Interviewer: The target is an MPN domain-containing protein from Reichenbachiella, possibly just one domain of it: MSKKVIVDHEILASMHRHALADFPNECVGFFFGESAGEAKKVTEYTPLENSKVGDQRRRFEVDPKDYMAAEKYAIESKQELLGVYHSHPKHPAEPSVHDRAQALPFFSYIIASVSETAVQNTRSWQLNEQNEFEEEIITNE

The starting design is an 89-residue minibinder: MYSDRDKKALTLLARYAQSLADSFTRMGLVSPEVRRRWRAFVRRLERGEISLEDGVEELREFIALVLGGEGNREAYEELVEYAEVLLAD

Computed backbone of the complex, before any changes:
């Protein structure tokens, strides 16, 4: 189980800009790179369009088709799909009950807590063998 | 036996299969018996109790059962495209 997520500083900054731009709606996207031992190194991201008029129950959900498309992209580009990032407008960077219900094993879930004008903090989480989230150390380079 | 990549692929396929079952159920296309069989199949995917190749084929069979040779070609085509990439590796 990976314990550390290393994000290129420009990629992390871009995720933050996406979160601020989408406020007060949740933003979402995928990130890619490579795993080595207990670390994941993030070297690419792709934002996922989040419809403001979409299903209220799925406002910040990742459609299974989007996961499949992202995995296909990762394979074709000789990368690993490492996880999903999303934002929590006006809420802590901690997984909600909804986030837990949708989470998959293997992936890291980066959550940015955001206000109208600023990112408050960013934390990363991964499911353990009991399907409970455990926090990962997230750093930028 | 199964690689970490195969286990991840089975997990994603399980999520997709569950989404299709829910959608077809909302459309009134799935009997209670077929839904139970479909759910049991999804659990097999989640547990890695079936190879990726066999999982893709069984999902295709469930889609065909529900759609009867007609139906949502888009969902079927997406499955085929995904399967081709996964099985080629």
């Amino acid at each position: 189980m990976s314990k550390k997520v290393i994000v290129d500083h420009e990629i992390l900054a871009s995720m933050h800009r996406h979160a601020l731009a989408d406020f007060p709606n949740e933003c979402v996207g995928f990130f890619f790179g490579e795993s080595a031992g207990e670390a994941k190194k993030v070297t690419e991201y792709t934002p996922l369009e989040n419809s403001k008029v979409g299903d209220q129950r799925r406002r910040f959900e990742v459609d299974p088709k989007d996961y499949m498309a992202a995995e296909k992209y990762a394979i074709e580009s000789k990368q690993e799909l490492l996880g999903v990032y999303h934002s929590h407008p006006k809420h802590p960077a901690e997984p909600s009950v909804h986030d837990r219900a949708q989470a998959l094993p293997f992936f890291s879930y980066i959550i940015a807590s955001v206000s109208e004008t600023a990112v408050q903090n960013t934390r990363s989480w991964q499911l353990n063998e009991q399907n409970e989230f455990e926090e990962e150390i997230i750093t930028n380079e | 036996m199964y690689s970490d990549r195969d286990k991840k692929a089975l997990t994603l396929l399980a999520r997709y299969a569950q989404s299709l079952a829910d959608s077809f159920t909302r459309m009134g296309l799935v009997s209670p018996e077929v839904r139970r069989r479909w759910r049991a199949f999804v659990r097999r995917l989640e547990r890695g109790e079936i190879s990726l190749e066999d999982g893709v084929e069984e999902l295709r069979e469930f889609i065909a059962l529900v759609l009867g040779g007609e139906g949502n070609r888009e969902a079927y085509e997406e499955l085929v495209e995904y399967a081709e990439v996964l099985l080629a590796d």

How does it sit?

Designer: All structures and outcomes here are computed, not measured by experiment. The binder's first helix lies across a target helix bearing Pro64, Met68 and Glu71, and a target loop that includes Leu104, Phe106 and Phe107. Its fourth helix follows the same target helix from Lys65 to Ile75.

Interviewer: Substitutions are always in the binder, and each candidate builds on the incumbent, the best design so far. Take p.Glu81Gln with p.Leu86Lys, in helix 4. Glu81 grazes target Lys72, and Leu86 rests on target Ile75. Does predicted binding improve?

Designer: No, it is predicted to decline sharply. The candidate cannot be placed reliably on the target, so its contacts are unknown. A charge may be unwelcome beside that isoleucine, but the pair doesn't separate the two effects.

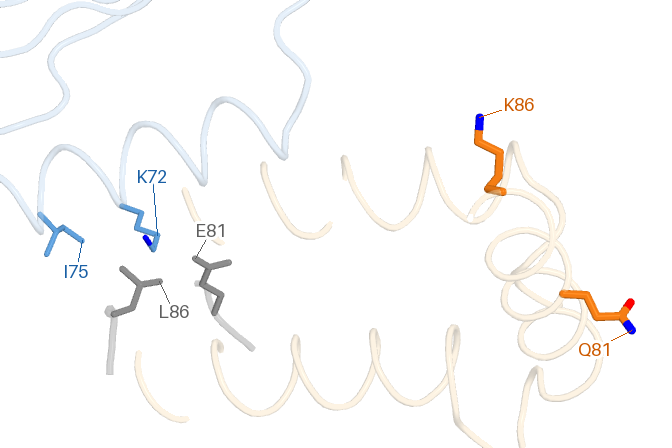
Substitutions p.Leu86Lys and p.Glu81Gln are overlaid on the earlier pose near target Lys72 and Ile75, with old side chains gray, new ones orange and target residues blue. These views use one predicted model apiece and draw its polar contacts as dashes; the discussion ignores those that don't recur across predictions.

Interviewer: Compare p.Asp4Arg plus p.Gly48Tyr with the incumbent. Neither Asp4 in helix 1 nor Gly48 in a loop touches the target consistently. Which design binds more tightly?

Designer: The candidate, by a large predicted margin, so both substitutions carry forward. Arg4 and Tyr48 both lie against target Phe106, although Arg4 also nears the positive charge of target Lys40. Covering that aromatic ring probably helps, but neither substitution can take the credit alone.

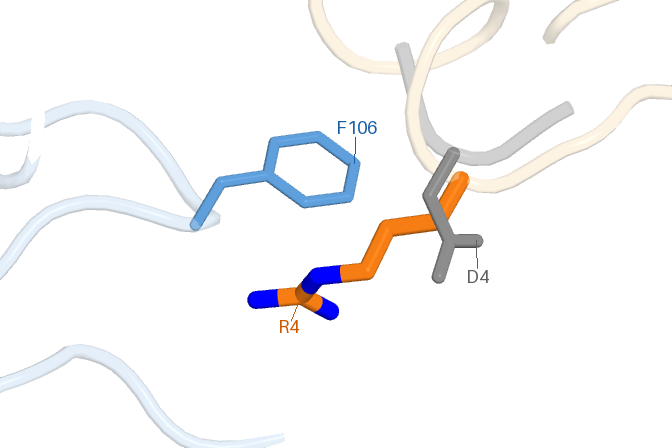
Substitution p.Asp4Arg is shown with target Phe106.

Interviewer: Binder Arg15 contacts target Pro64 and Leu104 and hydrogen-bonds to the backbone of target Gln102. What would you expect p.Arg15Ala to do to binding strength?

Designer: Probably nothing, as the two are predicted to be level, and Arg15 stays. Alanine loses the hydrogen bond but keeps both nonpolar contacts, which suggests the bond contributes little.

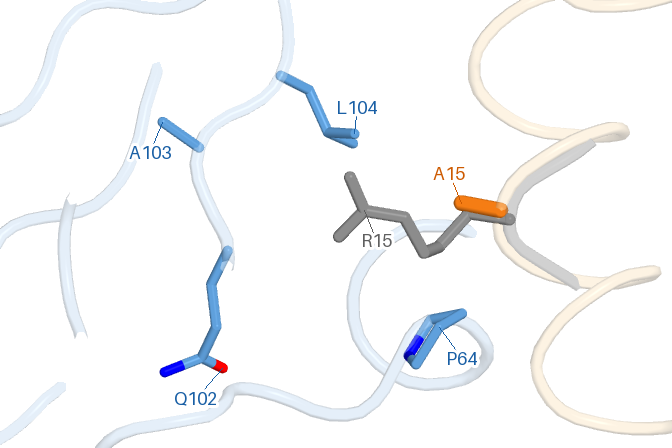
Substitution p.Arg15Ala is shown with target Pro64, Gln102, Ala103 and Leu104.

Interviewer: Is the candidate with p.Tyr16Val and p.Val30Leu a better binder? Tyr16 leans on target Met68, while Val30, in a loop, has no lasting contact.

Designer: No, it is predicted to be poorer. Val16 still meets target Met68, Leu30 remains unengaged, and binder Tyr82 picks up target Glu71. Valine is smaller than tyrosine and less suited to a helix, which may matter, though Leu30 could contribute.

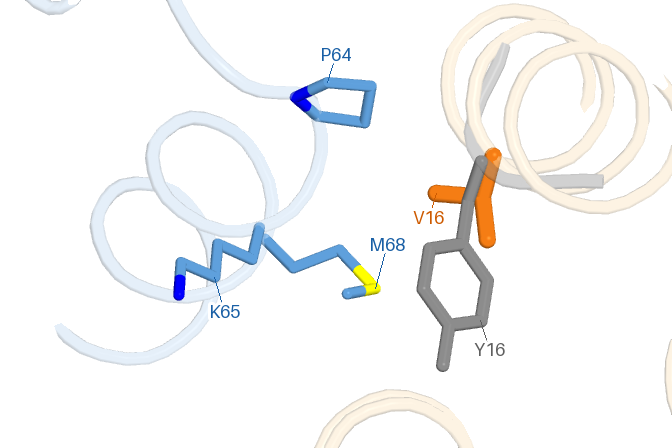
Substitution p.Tyr16Val is shown with target Pro64, Lys65 and Met68.

Interviewer: Classify p.Tyr16Ile with p.Ser19Trp: enhancing, neutral or detrimental? Tyr16 sits on target Met68, and Ser19, a turn along, on target Pro64.

Designer: Detrimental to predicted affinity. Ile16 keeps target Met68, and Trp19 reaches target Pro64 and Lys65. Contacts also appear elsewhere, including a salt bridge from binder Arg4 to target Glu80, so the contacts don't explain the decline. Isoleucine, like valine, branches near the backbone and may fit position 16 poorly, but the tryptophan could equally be responsible.

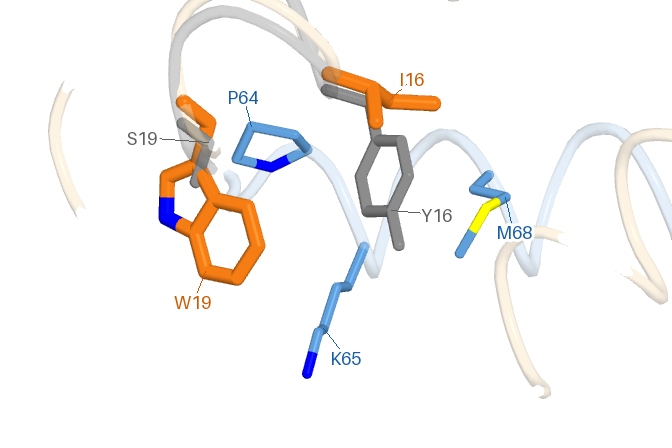
Substitutions p.Tyr16Ile and p.Ser19Trp are shown with target Pro64, Lys65 and Met68.

Interviewer: Binder Lys8 forms salt bridges with target Glu71 and Glu80, hydrogen-bonds to the target's Leu81 backbone, and touches its Phe106 and Phe107. Binder Glu78 pairs with target Lys65. Where does p.Lys8Arg with p.Glu78Gln belong: stronger, weaker or no change?

Designer: Weaker, as modelled. Arg8 retains the salt bridges and ring contacts but loses the backbone bond, while uncharged Gln78 only brushes target Lys65 and Met68. Either the missing hydrogen bond or the missing charge pair could account for it.

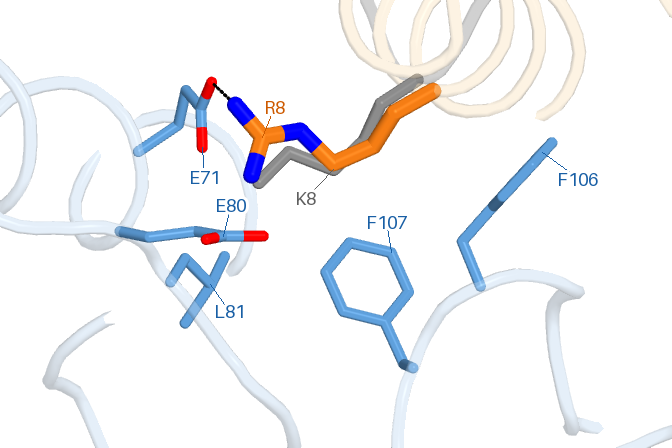
Substitution p.Lys8Arg is shown with target Glu71, Glu80, Leu81, Phe106 and Phe107.

Interviewer: Binder Lys7 lies against target Phe106. Does p.Lys7Arg improve binding?

Designer: No, predicted binding is on a par, so lysine stays. Arginine touches the same ring, and either long, positive side chain seems to serve.

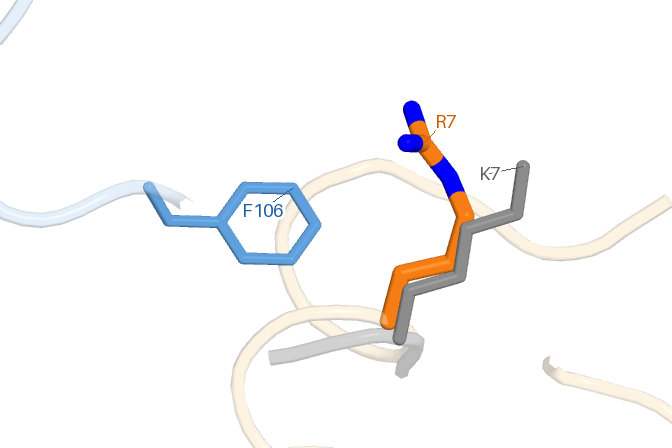
Substitution p.Lys7Arg is shown with target Phe106.

Interviewer: Binder Ala9, in helix 1, has no stable partner on the target. Which binds more tightly, p.Ala9Arg or the incumbent?

Designer: The candidate is predicted to, and it becomes the incumbent. Arg9 forms a salt bridge with target Glu71 and lies along target Ile75, which binder Ala88 now also touches. Arginine plausibly suits this spot because its charged tip meets the acid while its hydrocarbon stem covers the isoleucine.

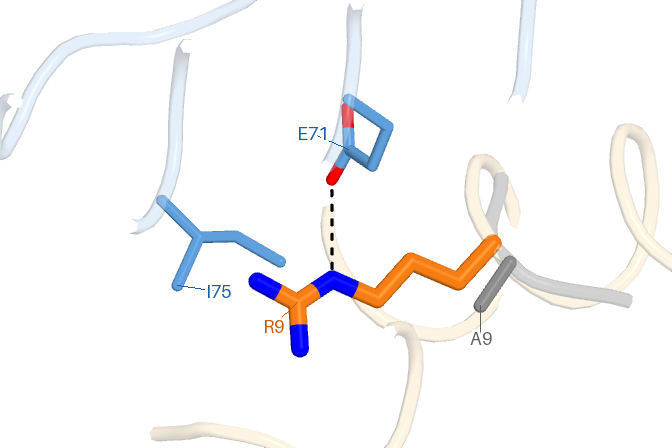
Substitution p.Ala9Arg is shown with target Glu71 and Ile75.

Interviewer: With that arginine engaging target Glu71 and Ile75, what would you expect from p.Arg9Gly?

Designer: Much weaker predicted binding, so Arg9 remains. Glycine holds neither contact, and binder Tyr16 loses target Lys65 and Met68. Binder Lys8 and Val85 take up target Glu71, apparently without compensating. Beyond removing the side chain, glycine may loosen helix 1.

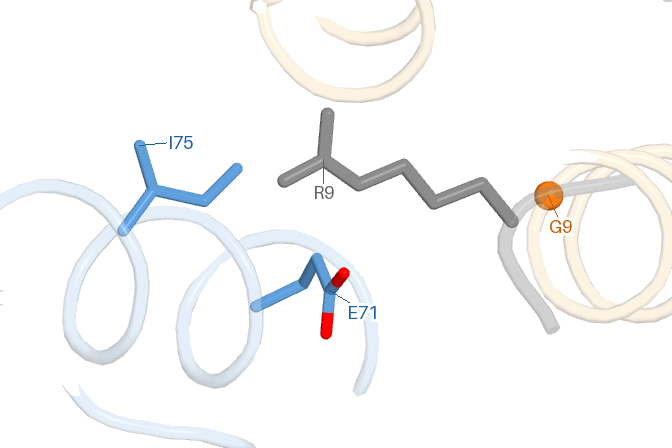
Substitution p.Arg9Gly is shown with target Glu71 and Ile75.

Interviewer: Binder Arg4 now pairs with target Glu80, touches target Phe106 and lies near target Lys40. Binder Arg15 contacts the target's Pro64 and Leu104 and bonds to its backbone at Gln102 and Ala103. Does p.Arg4Pro with p.Arg15Lys make a better binder?

Designer: No, they are predicted to be comparable, and the incumbent stands. Pro4 only skims target Phe106, and Lys15 keeps the nonpolar contacts without the hydrogen bonds. Those bonds again look dispensable. At position 4, losing an attraction and a repulsion together may roughly cancel.

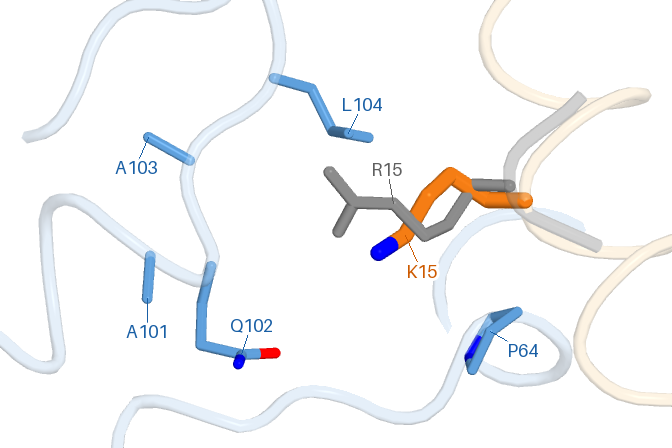
Substitution p.Arg15Lys is shown with target Pro64 and Ala101 through Leu104.

Interviewer: Binder Leu12 nestles against target Tyr67, Glu71 and Phe107. How would you classify p.Leu12Met?

Designer: Neutral for computed affinity, so leucine is kept. Methionine meets the same residues, although binder Arg9 slips off target Ile75. This partly aromatic patch appears to accept either hydrophobic side chain.

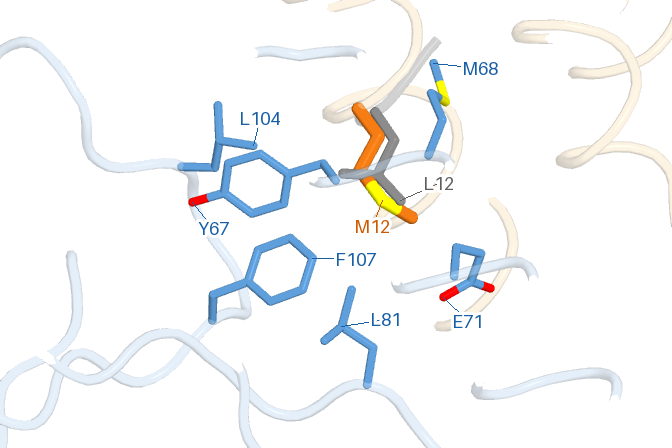
Substitution p.Leu12Met is shown with target residues including Tyr67, Glu71 and Phe107.

Interviewer: In helix 4, binder Tyr82 currently rests on target Lys65. Is p.Tyr82Thr stronger, weaker or no change?

Designer: Stronger in the predictions, and it carries forward. Thr82 contacts target Met68 instead. The smaller side chain may let helix 4 settle more comfortably against that nonpolar methionine.

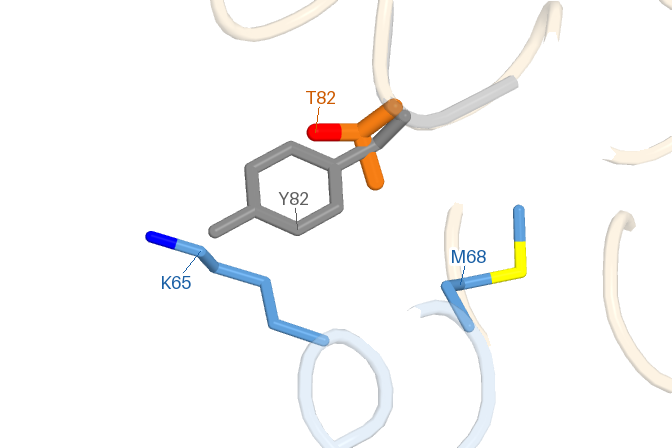
Substitution p.Tyr82Thr is shown with target Lys65 and Met68.

Interviewer: Binder Arg4 still engages the target's Glu80 and Phe106 near its Lys40, and the binder's terminal Asp89 just brushes target Ile75. Does p.Arg4Tyr with p.Asp89Tyr improve binding?

Designer: No, modelled binding is about the same, and neither is adopted. Tyr4 keeps target Phe106 while shedding both charge interactions, and binder Thr11 also reaches that ring. Tyr89 scarcely meets target Ile75, so its extra bulk probably goes unused.

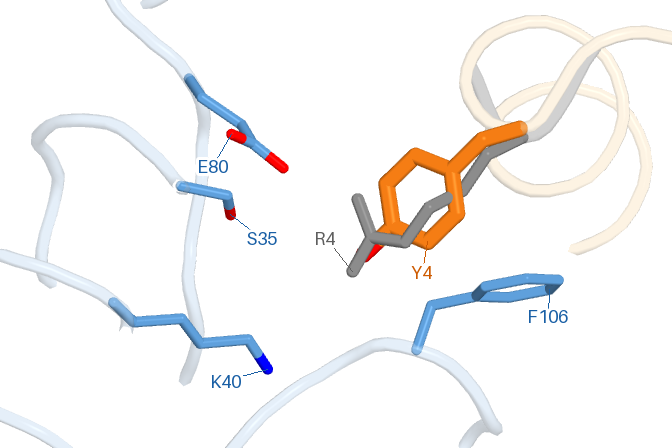
Substitution p.Arg4Tyr is shown with target Ser35, Lys40, Glu80 and Phe106.

Interviewer: Ala88, in the binder's tail, touches target Ile75. Which binds more tightly, p.Ala88Ile or the incumbent?

Designer: Neither; they are predicted to be equivalent, so alanine stays. Ile88 touches the same residue and finds no new partner, suggesting that a methyl group is enough here.

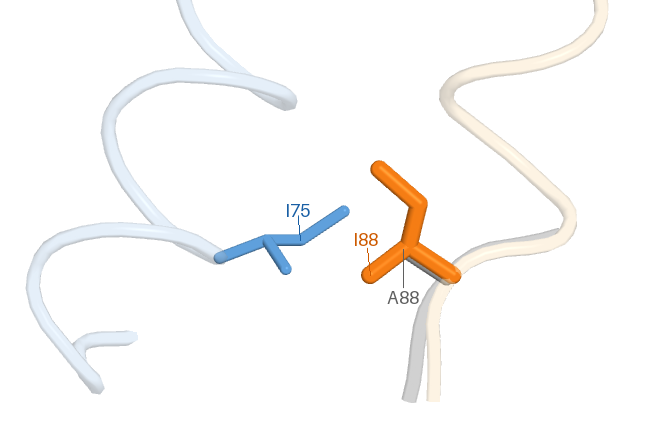
Substitution p.Ala88Ile is shown with target Ile75.

Interviewer: Binder Leu86 now sits against target Met68. What would you expect p.Leu86Lys alone to do?

Designer: Weaken predicted binding greatly. Lys86 leaves target Met68 and only grazes target Ile75. Binder Ala88 loses that isoleucine, and binder Arg15 loses its bond to target Ala103. A charge seems poorly tolerated on this nonpolar face. This substitution could also explain the earlier decline alongside p.Glu81Gln, though the incumbent has since changed.

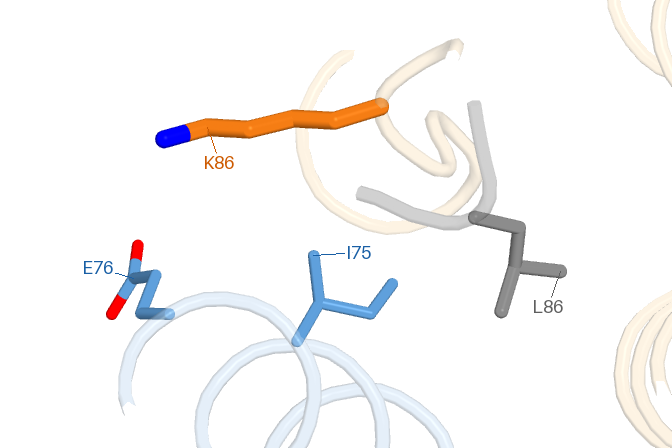
Substitution p.Leu86Lys is shown near target Ile75 and Glu76, with the old binder overlaid on the new pose.

Interviewer: Binder Lys8 holds the target's Glu80, Leu81 backbone, Phe106 and Phe107. Binder Tyr16 covers target Pro64, Lys65 and Met68. Does p.Lys8Tyr with p.Tyr16Met give a better binder?

Designer: No, a far poorer one by prediction. Tyr8 touches target Leu104 and Phe107 but lacks the salt bridge and backbone bond, and Met16 keeps only target Pro64 and Met68. Neighbours rearrange too: binder Arg5 takes over target Glu80, while binder Lys7 loses target Phe106. Losing lysine's polar anchor is a plausible cause, but position 16 may share the blame.

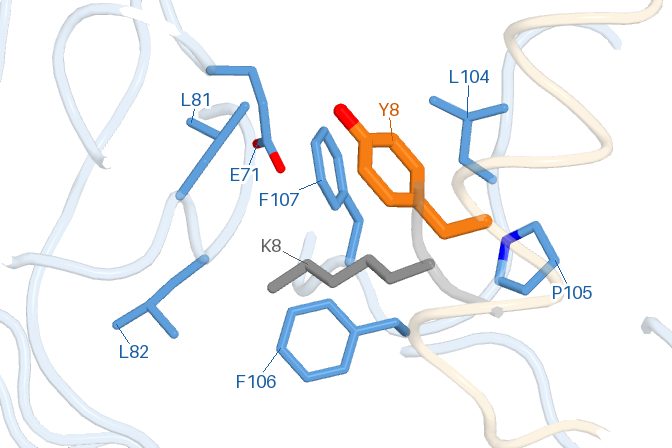
Substitution p.Lys8Tyr is shown with target residues including Leu81, Leu104, Phe106 and Phe107.

Interviewer: Which design comes out best overall?

Designer: The one carrying p.Asp4Arg, p.Ala9Arg, p.Gly48Tyr and p.Tyr82Thr. It is predicted to bind far better than the start, with a confidently modelled interface. Its sequence is: MYSRRDKKRLTLLARYAQSLADSFTRMGLVSPEVRRRWRAFVRRLERYEISLEDGVEELREFIALVLGGEGNREAYEELVETAEVLLAD

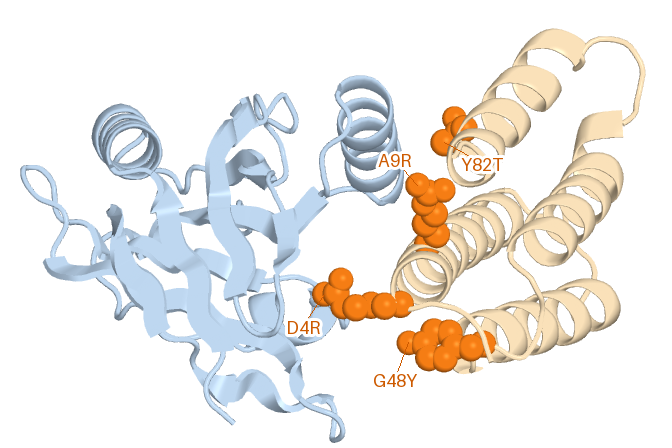
The whole final complex shows the target in pale blue and the binder in pale orange, with side chains that differ from the start as orange spheres.

Interviewer: What does this target want from a binder?

Designer: On helix 1, the predictions favor positive side chains facing the target's acids: Arg9 at target Glu71 and, less certainly, Lys8 at the target's Glu80 and Leu81 backbone. They favor covering target Phe106, as binder Arg4 and Tyr48 do together, though position 4 appears tolerant. Binder position 12 accepts leucine or methionine, position 7 lysine or arginine, and position 15 needs no more than alanine.

On helix 4, they favor compact Thr82 and hydrophobic Leu86 against target Met68, while extra bulk in the tail adds nothing evident. The clearest things to avoid in the binder are glycine at 9 and lysine at 86. Keeping its Lys8, aromatic Tyr16 and acidic Glu78 also looks prudent, although the evidence for each comes only from paired substitutions.